# Mutations at an antibody interface with a NifU N-terminal domain protein

A helical glutamate stands out on the target, approached at once by a tyrosine, a lysine and another glutamate of the starting antibody Fv. Near it lies a stretch rich in alanine, with a proline at its edge. The target is a NIF system FeS cluster assembly NifU N-terminal domain-containing protein from Bacteria candidate phyla, and the sequence may represent just one of its domains.

Target sequence: MVYSTVIRDRFRHPRFRGRIPEPQAAFEDVNPLCGDRIRIECRIVNGTLSDARHHGDSCAICAASADMLLEMVVGRATDEAAAVPAAAVIERLEAEIRPTRMRCVTLPISVLHSALSAVKAPPR

Starting design: VH: QVQLQQWGAGLLKPSETLSLTCAVYGGSFSGYYWSWIRQPPGKGLEWIGEIYHSGSTKYNPSLKSRVTMSVDTSKNQFSLKVSSVTAADTAVYFCARIDLVTRAMDVWGKGTTVTVSS VL: QSVLTQPPSASGTPGQRVSISCSGSSSDGGYENVWWYQQLPGTAPKLLIFANNYRPSGVPDRFSGSKSGTSASLAISGLRSEDEADYYCAASGLFTGRIVFGTGTKVTVL

Backbone model:
Amino acid sequence: MVYSTVIRDRFRHPRFRGRIPEPQAAFEDVNPLCGDRIRIECRIVNGTLSDARHHGDSCAICAASADMLLEMVVGRATDEAAAVPAAAVIERLEAEIRPTRMRCVTLPISVLHSALSAVKAPPR
Amino acid sequence: QVQLQQWGAGLLKPSETLSLTCAVYGGSFSGYYWSWIRQPPGKGLEWIGEIYHSGSTKYNPSLKSRVTMSVDTSKNQFSLKVSSVTAADTAVYFCARIDLVTRAMDVWGKGTTVTVSS
Amino acid sequence: QSVLTQPPSASGTPGQRVSISCSGSSSDGGYENVWWYQQLPGTAPKLLIFANNYRPSGVPDRFSGSKSGTSASLAISGLRSEDEADYYCAASGLFTGRIVFGTGTKVTVL
């Protein structure tokens, strides 16, 4: 498997790795087949994902996918951020992802979805 | 607000090359995928391909051998060429923006009618 | 290579609910997400639904989408005369990211 330039750069130089103090939303999950672990922590202001950070122990594809995902969604509405299709992340990675490695891409997406799905709109 | 304006030759003879251009106004060119879609008369939509502002492309496999897309970032424009046209290439051709997050075609040009004579 | 199959037509009277199915398989590993587009006569398509069931800002809440397995559906509740249009589903191939449109459905308001 040859990693794309994007995957290598994001793995070596993540822009969104870290933590958010007292996050309004957070979730952590593990891929049970390979043990990749990703936690995403979110800051939300008026229905907008104003900041998000990831950390964990994961392969290069999973770490790069998490970093790319958060770059894509910071500044977007939380309902858009919660519903990112895997194809959108794969396009940004500029790589063909083998079927056996697809969970590396989808794990950060599902973690972000779960984090944001626990946040409810205030009553009117 | 983002607008797409498109132009190109509307009447072609068989074997000629179709050439269309789409210009982006009122928004960023970088950070999006740019797409061409066509619609033969009375028929459905067919995705032709997409191009990123870097020049990276992806094409419909059924058309790939005849299709070339390009960008001109200095003019905020992207273009379509379809070689060796036949009557089956007669359609309305649309340009569209693909949003990075949703992968949705959220802004469309008004369309250009291309007719290939028989 | 088709593809996404839709019924060629659907109809209802004002106030009724109309549903449009979108089903199919892809030679490149199936489809995870479905988009819906509305095309009014003589115009370019317009985005109605992204990621199966999300509405962009400005789309009325009487439009709703759903997906179960390889089948997706667009529902129009409270049907209005301005909803008379062609409707297309779309999907992206799981492995290739290539976009495929459904066969299209003409909705008629009686």

All structures and binding effects described here are computed, and only experiment could confirm them. Numbering runs sequentially along each chain and follows no antibody scheme. Binder residues are labelled heavy or light. Each design is built on, and compared with, the incumbent, the best design so far.

Design 1. With heavy R103->A, light F50->P and light S92->M, the design scores below the starting incumbent. Heavy A103 retains little of the arginine's packing against target P85 and A88, and light P50 no longer rests on target E80. Light M92 gains packing on target A87, apparently too little to make up for two large side chains.

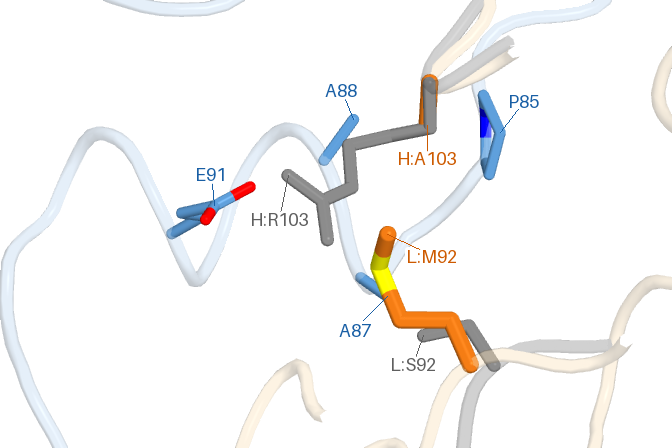
Heavy R103->A and light S92->M near target P85, A87, A88 and E91, with old side chains gray, new ones orange and target residues blue. Each close-up shows one of several predicted models, with close polar atoms joined by dashes; the discussion ignores those that don't recur across predictions.

Design 2. Heavy Y52->I, K58->R and R103->H are together computed to be unfavorable. Heavy R58 preserves the salt bridge to target E91, while heavy H103 stays against target P85 and A88 and adds a hydrogen bond to that glutamate. The evident loss, and a possible cause, is the hydrogen bond from heavy Y52 to target R92, which an isoleucine side chain cannot make.

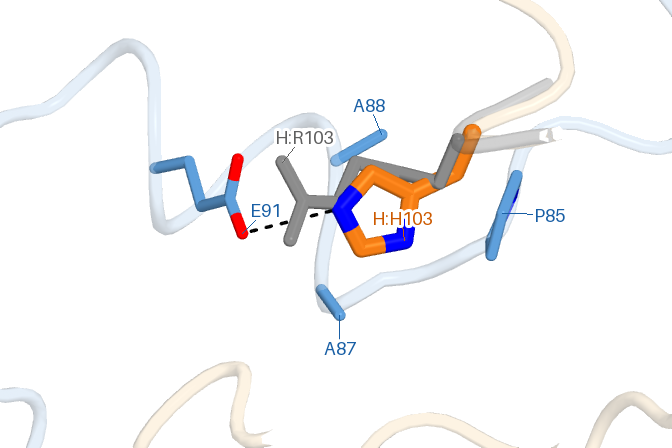
Heavy R103->H beside target P85, A87, A88 and E91.

Design 3. Heavy Y33->K with light E32->D is predicted to improve binding. Heavy K33 trades the tyrosine's packing and backbone hydrogen bond at target E91 for a salt bridge. Light E32 only grazes target A86, whereas the shorter aspartate hydrogen-bonds to its backbone and lies against target P85. Light F50 also gains target D79 and A83, and light L94 gains target M102. These additions seem to outweigh the loss of the heavy K58 salt bridge and of the heavy Y52 and L100 contacts with target R92. Both mutations carry forward in the new incumbent.

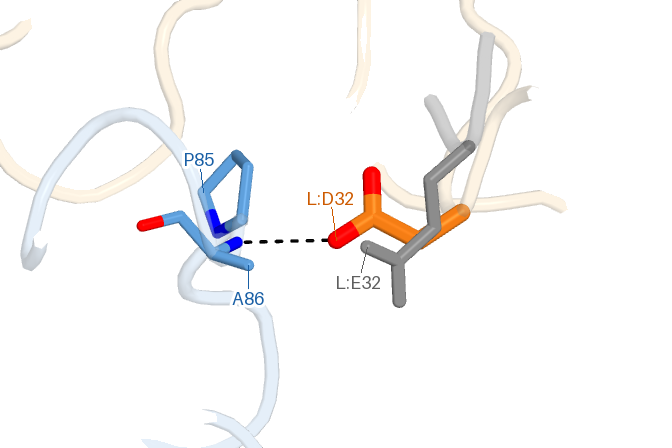
Light E32->D with target P85 and A86.

Design 4. The modelled interface deteriorates with light N33->M, F50->K and F95->Y. Light M33 extends its contact from target P85 to A83 and V84, and light Y95 keeps target P99 and M102. Light K50 forms a salt bridge with target E80 but leaves target D79 and A83, which suggests that a broad ring serves this patch better than a complementary charge.

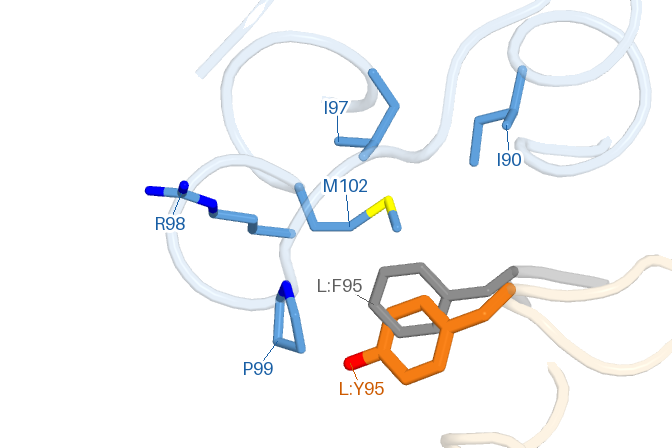
Light F95->Y among target I90, I97, R98, P99 and M102.

Design 5. Heavy T102->S, light Y54->G and light L94->I are predicted to be severely damaging. In the incumbent, these positions lie against target E80, D79 and M102, respectively. The variant cannot be placed reliably on the target, so lost packing is only a conjecture.

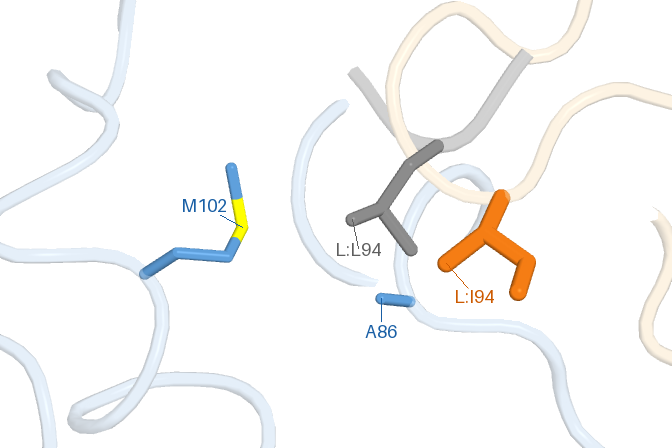
Light L94->I near target A86 and M102.

Design 6. Combining light S92->E and F95->I gives a design that scores far below the incumbent. Light E92 reaches target A87, but light I95 merely brushes target P99 and M102, where the phenyl ring packs. Light D32 also loses target P85 and A86, and light L94 loses target M102, hinting at a wider shift of the light chain.

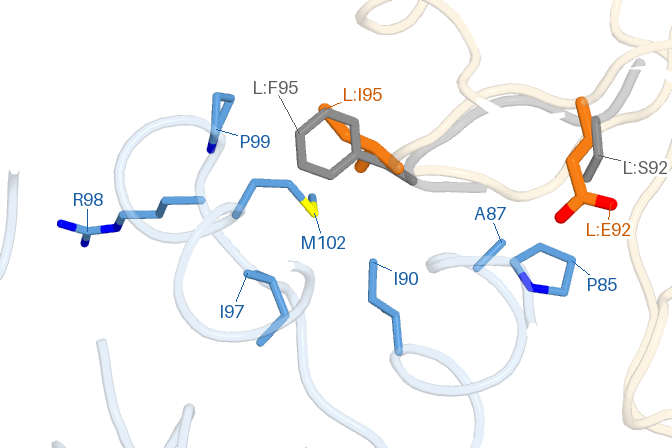
Light F95->I and S92->E with target P85, A87, I90, P99 and M102.

Design 7. Heavy T102->V, light Y54->N and light F95->L are computed to be strongly unfavorable. Heavy V102 adds target A83 to its contacts, and heavy R103 gains a salt bridge to target E91. However, light N54 and F50 fail to pack on target D79, and light L95 scarcely meets target P99 and M102. Hydrophobicity alone appears not to replace the ring's shape.

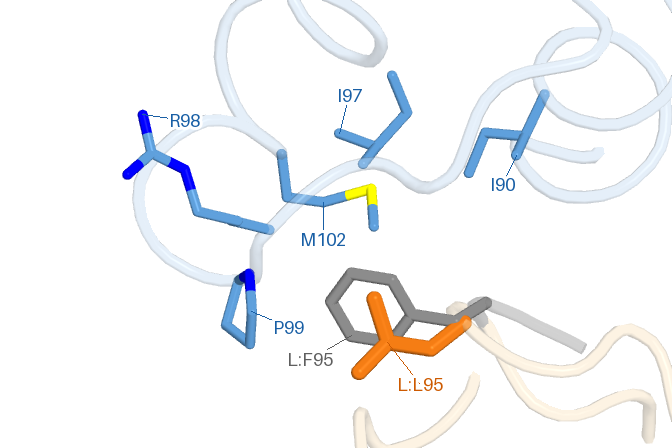
Light F95->L beside target I90, I97, R98, P99 and M102.

Design 8. Heavy T102->L, light F50->N and light A51->W are predicted to impair binding greatly. The original residues together cover target D79, E80 and A83, and no dependable arrangement emerges for their replacements. A tryptophan may be too large where light A51 meets target A83, though no modelled contact establishes this.

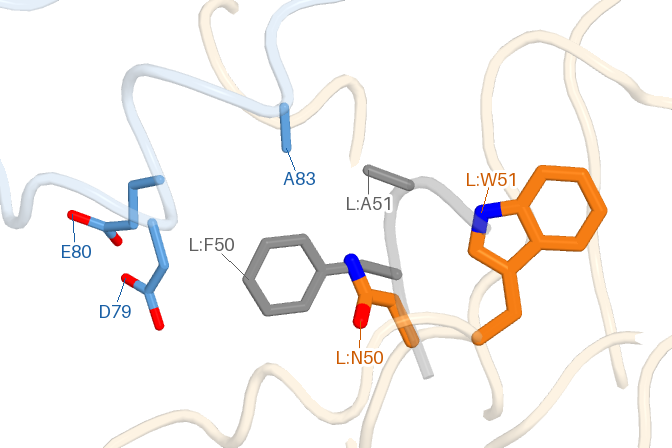
Light F50->N and A51->W near target D79, E80 and A83.

Design 9. The pairing of heavy L100->D and light G97->A scores below the incumbent. The leucine has only marginal contacts, while heavy D100 makes a salt bridge and a backbone hydrogen bond with target R92. Yet it also sits near target E91, and heavy D99 now lies close to target E80, so repulsion between acids may cancel the gain. Light position 97 stays peripheral.

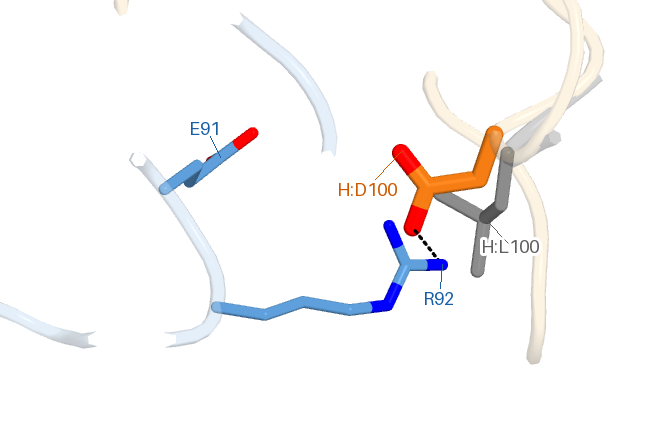
Heavy L100->D with target E91 and R92.

Design 10. With light D32->Y and Y54->M, the modelled interface deteriorates sharply. The mutations remove the aspartate that engages target P85 and A86 and the ring that rests on target D79. Either could matter, but the variant's placement is too uncertain to reveal new contacts.

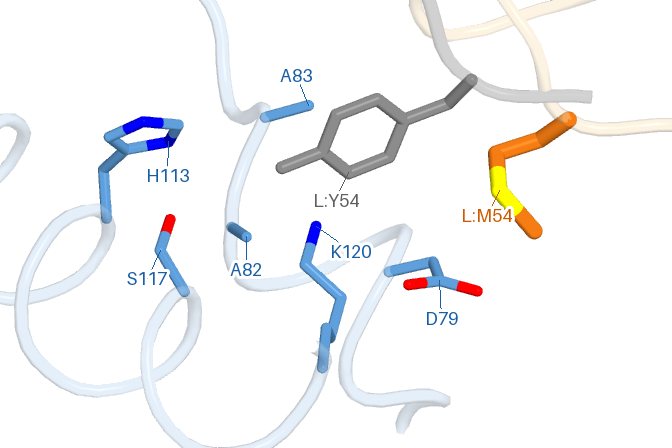
Light Y54->M near target D79, A82, A83, H113, S117 and K120.

Design 11. Light Y54->R plus F95->P is predicted to be highly damaging. Light R54 only skims target D79 despite their opposite charges, and light P95 gives up the packing on target P99 and M102. Light F50 and A51 also lose target A83. Gains elsewhere, including a restored salt bridge from heavy K58 to target E91, evidently do not compensate.

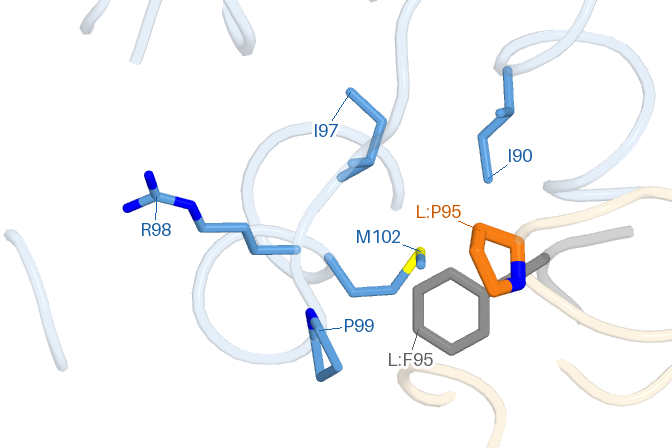
Light F95->P among target I90, I97, R98, P99 and M102.

Design 12. Heavy D99->M, light D32->F and light N33->L together score far below the incumbent. Nonpolar side chains cannot reproduce the heavy D99 salt bridge to target R76 or offer a hydrogen bond to target A86, and the light N33 contact with target P85 may also suffer. This reasoning rests on chemistry, since the model yields no trustworthy complex.

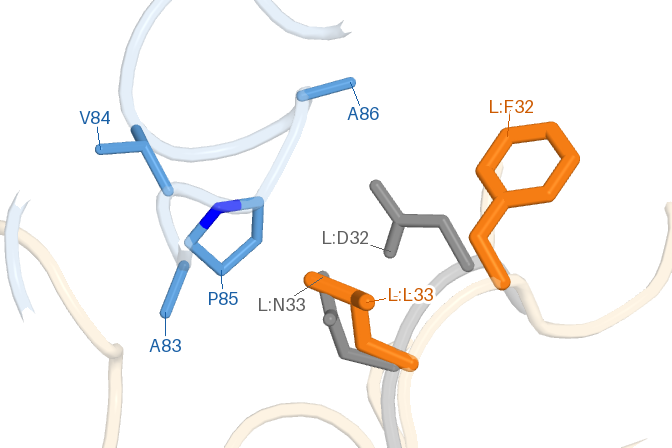
Light D32->F and N33->L, laid onto the earlier design's pose, with target A83, V84, P85 and A86.

Design 13. Heavy L100->D, light S92->E and light F95->I are computed to be very unfavorable. The set recombines mutations from designs 6 and 9, adding two acids against an already acidic site and removing the ring from target P99 and M102. The binding orientation is unresolved, so contacts cannot apportion the loss.

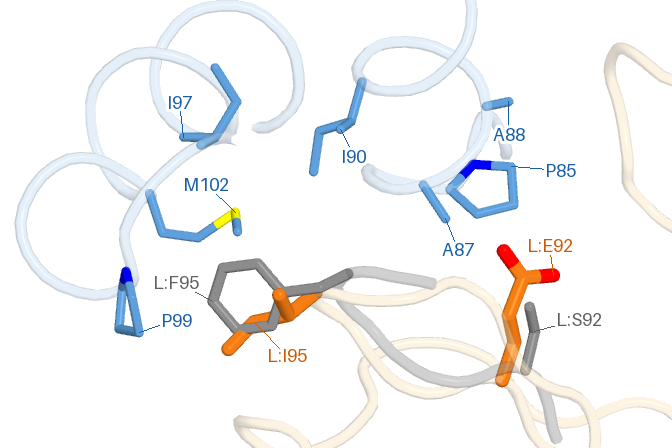
Light F95->I and S92->E near target P85, A87, A88, P99 and M102.

Design 14. Heavy R103->K, light Y54->V and light F95->Y are predicted to impair binding. Each new residue keeps its predecessor's partners, and heavy K103 adds target A87. The cost may be indirect, as light D32 loses its packing on target P85 and light F50 slips from target D79 and A83.

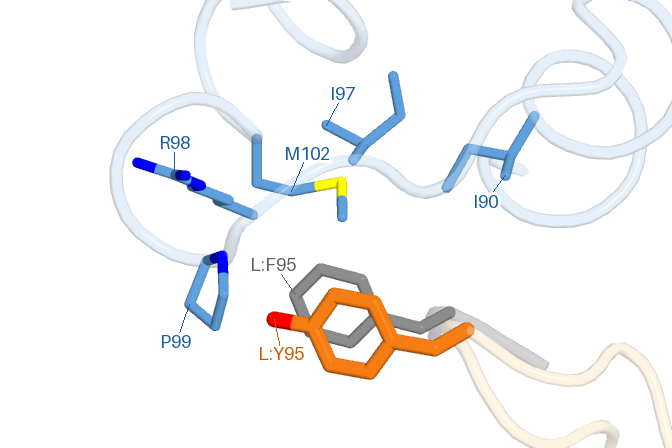
Light F95->Y with target I90, I97, R98, P99 and M102.

Design 15. Heavy K33->Y, heavy Y52->K and light A51->G are predicted to be advantageous. The restored heavy Y33 packs against target E91 in place of a salt bridge. Heavy K52, replacing a tyrosine with no stable partner, both packs and pairs with that glutamate, and heavy K58 regains its own bridge to it. Light G51 largely releases target A83, which light Y54 picks up. Better placement of positive charge is a plausible explanation, although no mutation is tested alone. This design becomes the incumbent.

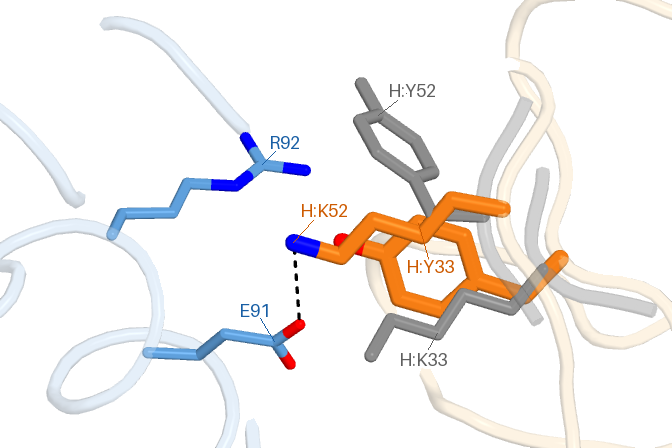
Heavy K33->Y and Y52->K beside target E91 and R92.

Design 15 is the best overall, with a confidently modelled interface that scores far above the start. Its net mutations are heavy Y52->K, light E32->D and light A51->G.

Final design: VH: QVQLQQWGAGLLKPSETLSLTCAVYGGSFSGYYWSWIRQPPGKGLEWIGEIKHSGSTKYNPSLKSRVTMSVDTSKNQFSLKVSSVTAADTAVYFCARIDLVTRAMDVWGKGTTVTVSS VL: QSVLTQPPSASGTPGQRVSISCSGSSSDGGYDNVWWYQQLPGTAPKLLIFGNNYRPSGVPDRFSGSKSGTSASLAISGLRSEDEADYYCAASGLFTGRIVFGTGTKVTVL

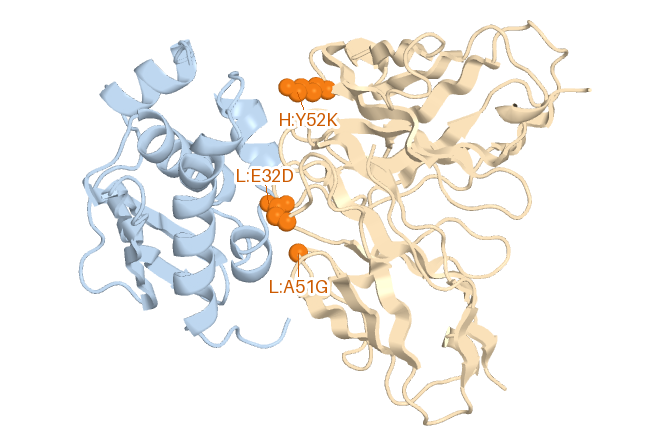
The whole final complex, with the target pale blue, the binder pale orange and side chains that differ from the start as orange spheres.

Because every design changes several residues, preferences at single positions remain inferences. On the heavy chain, the predictions favor lysines at 52 and 58 and a tyrosine at 33 around target E91, with an aspartate at 99 facing target R76. They also favor retaining heavy V101 against target M72 and R76, heavy T102 against target E80, and the long heavy R103 across target P85 and A88.

On the light chain, they favor a short acid at 32 for the backbone of target A86, with light N33 and W35 against target P85. Light F50 and Y54 supply aromatic cover for target D79, E80, A82 and A83, beside a small residue at light 51. Light L94 rests on target M102, and light F95 on target P99 and M102. The predictions argue against nonaromatic replacements for light F50, Y54 and F95, bulky residues at light 32 or 51, and additional acids near target E91. A new salt bridge is not expected to be enough when it comes with the loss of aromatic packing.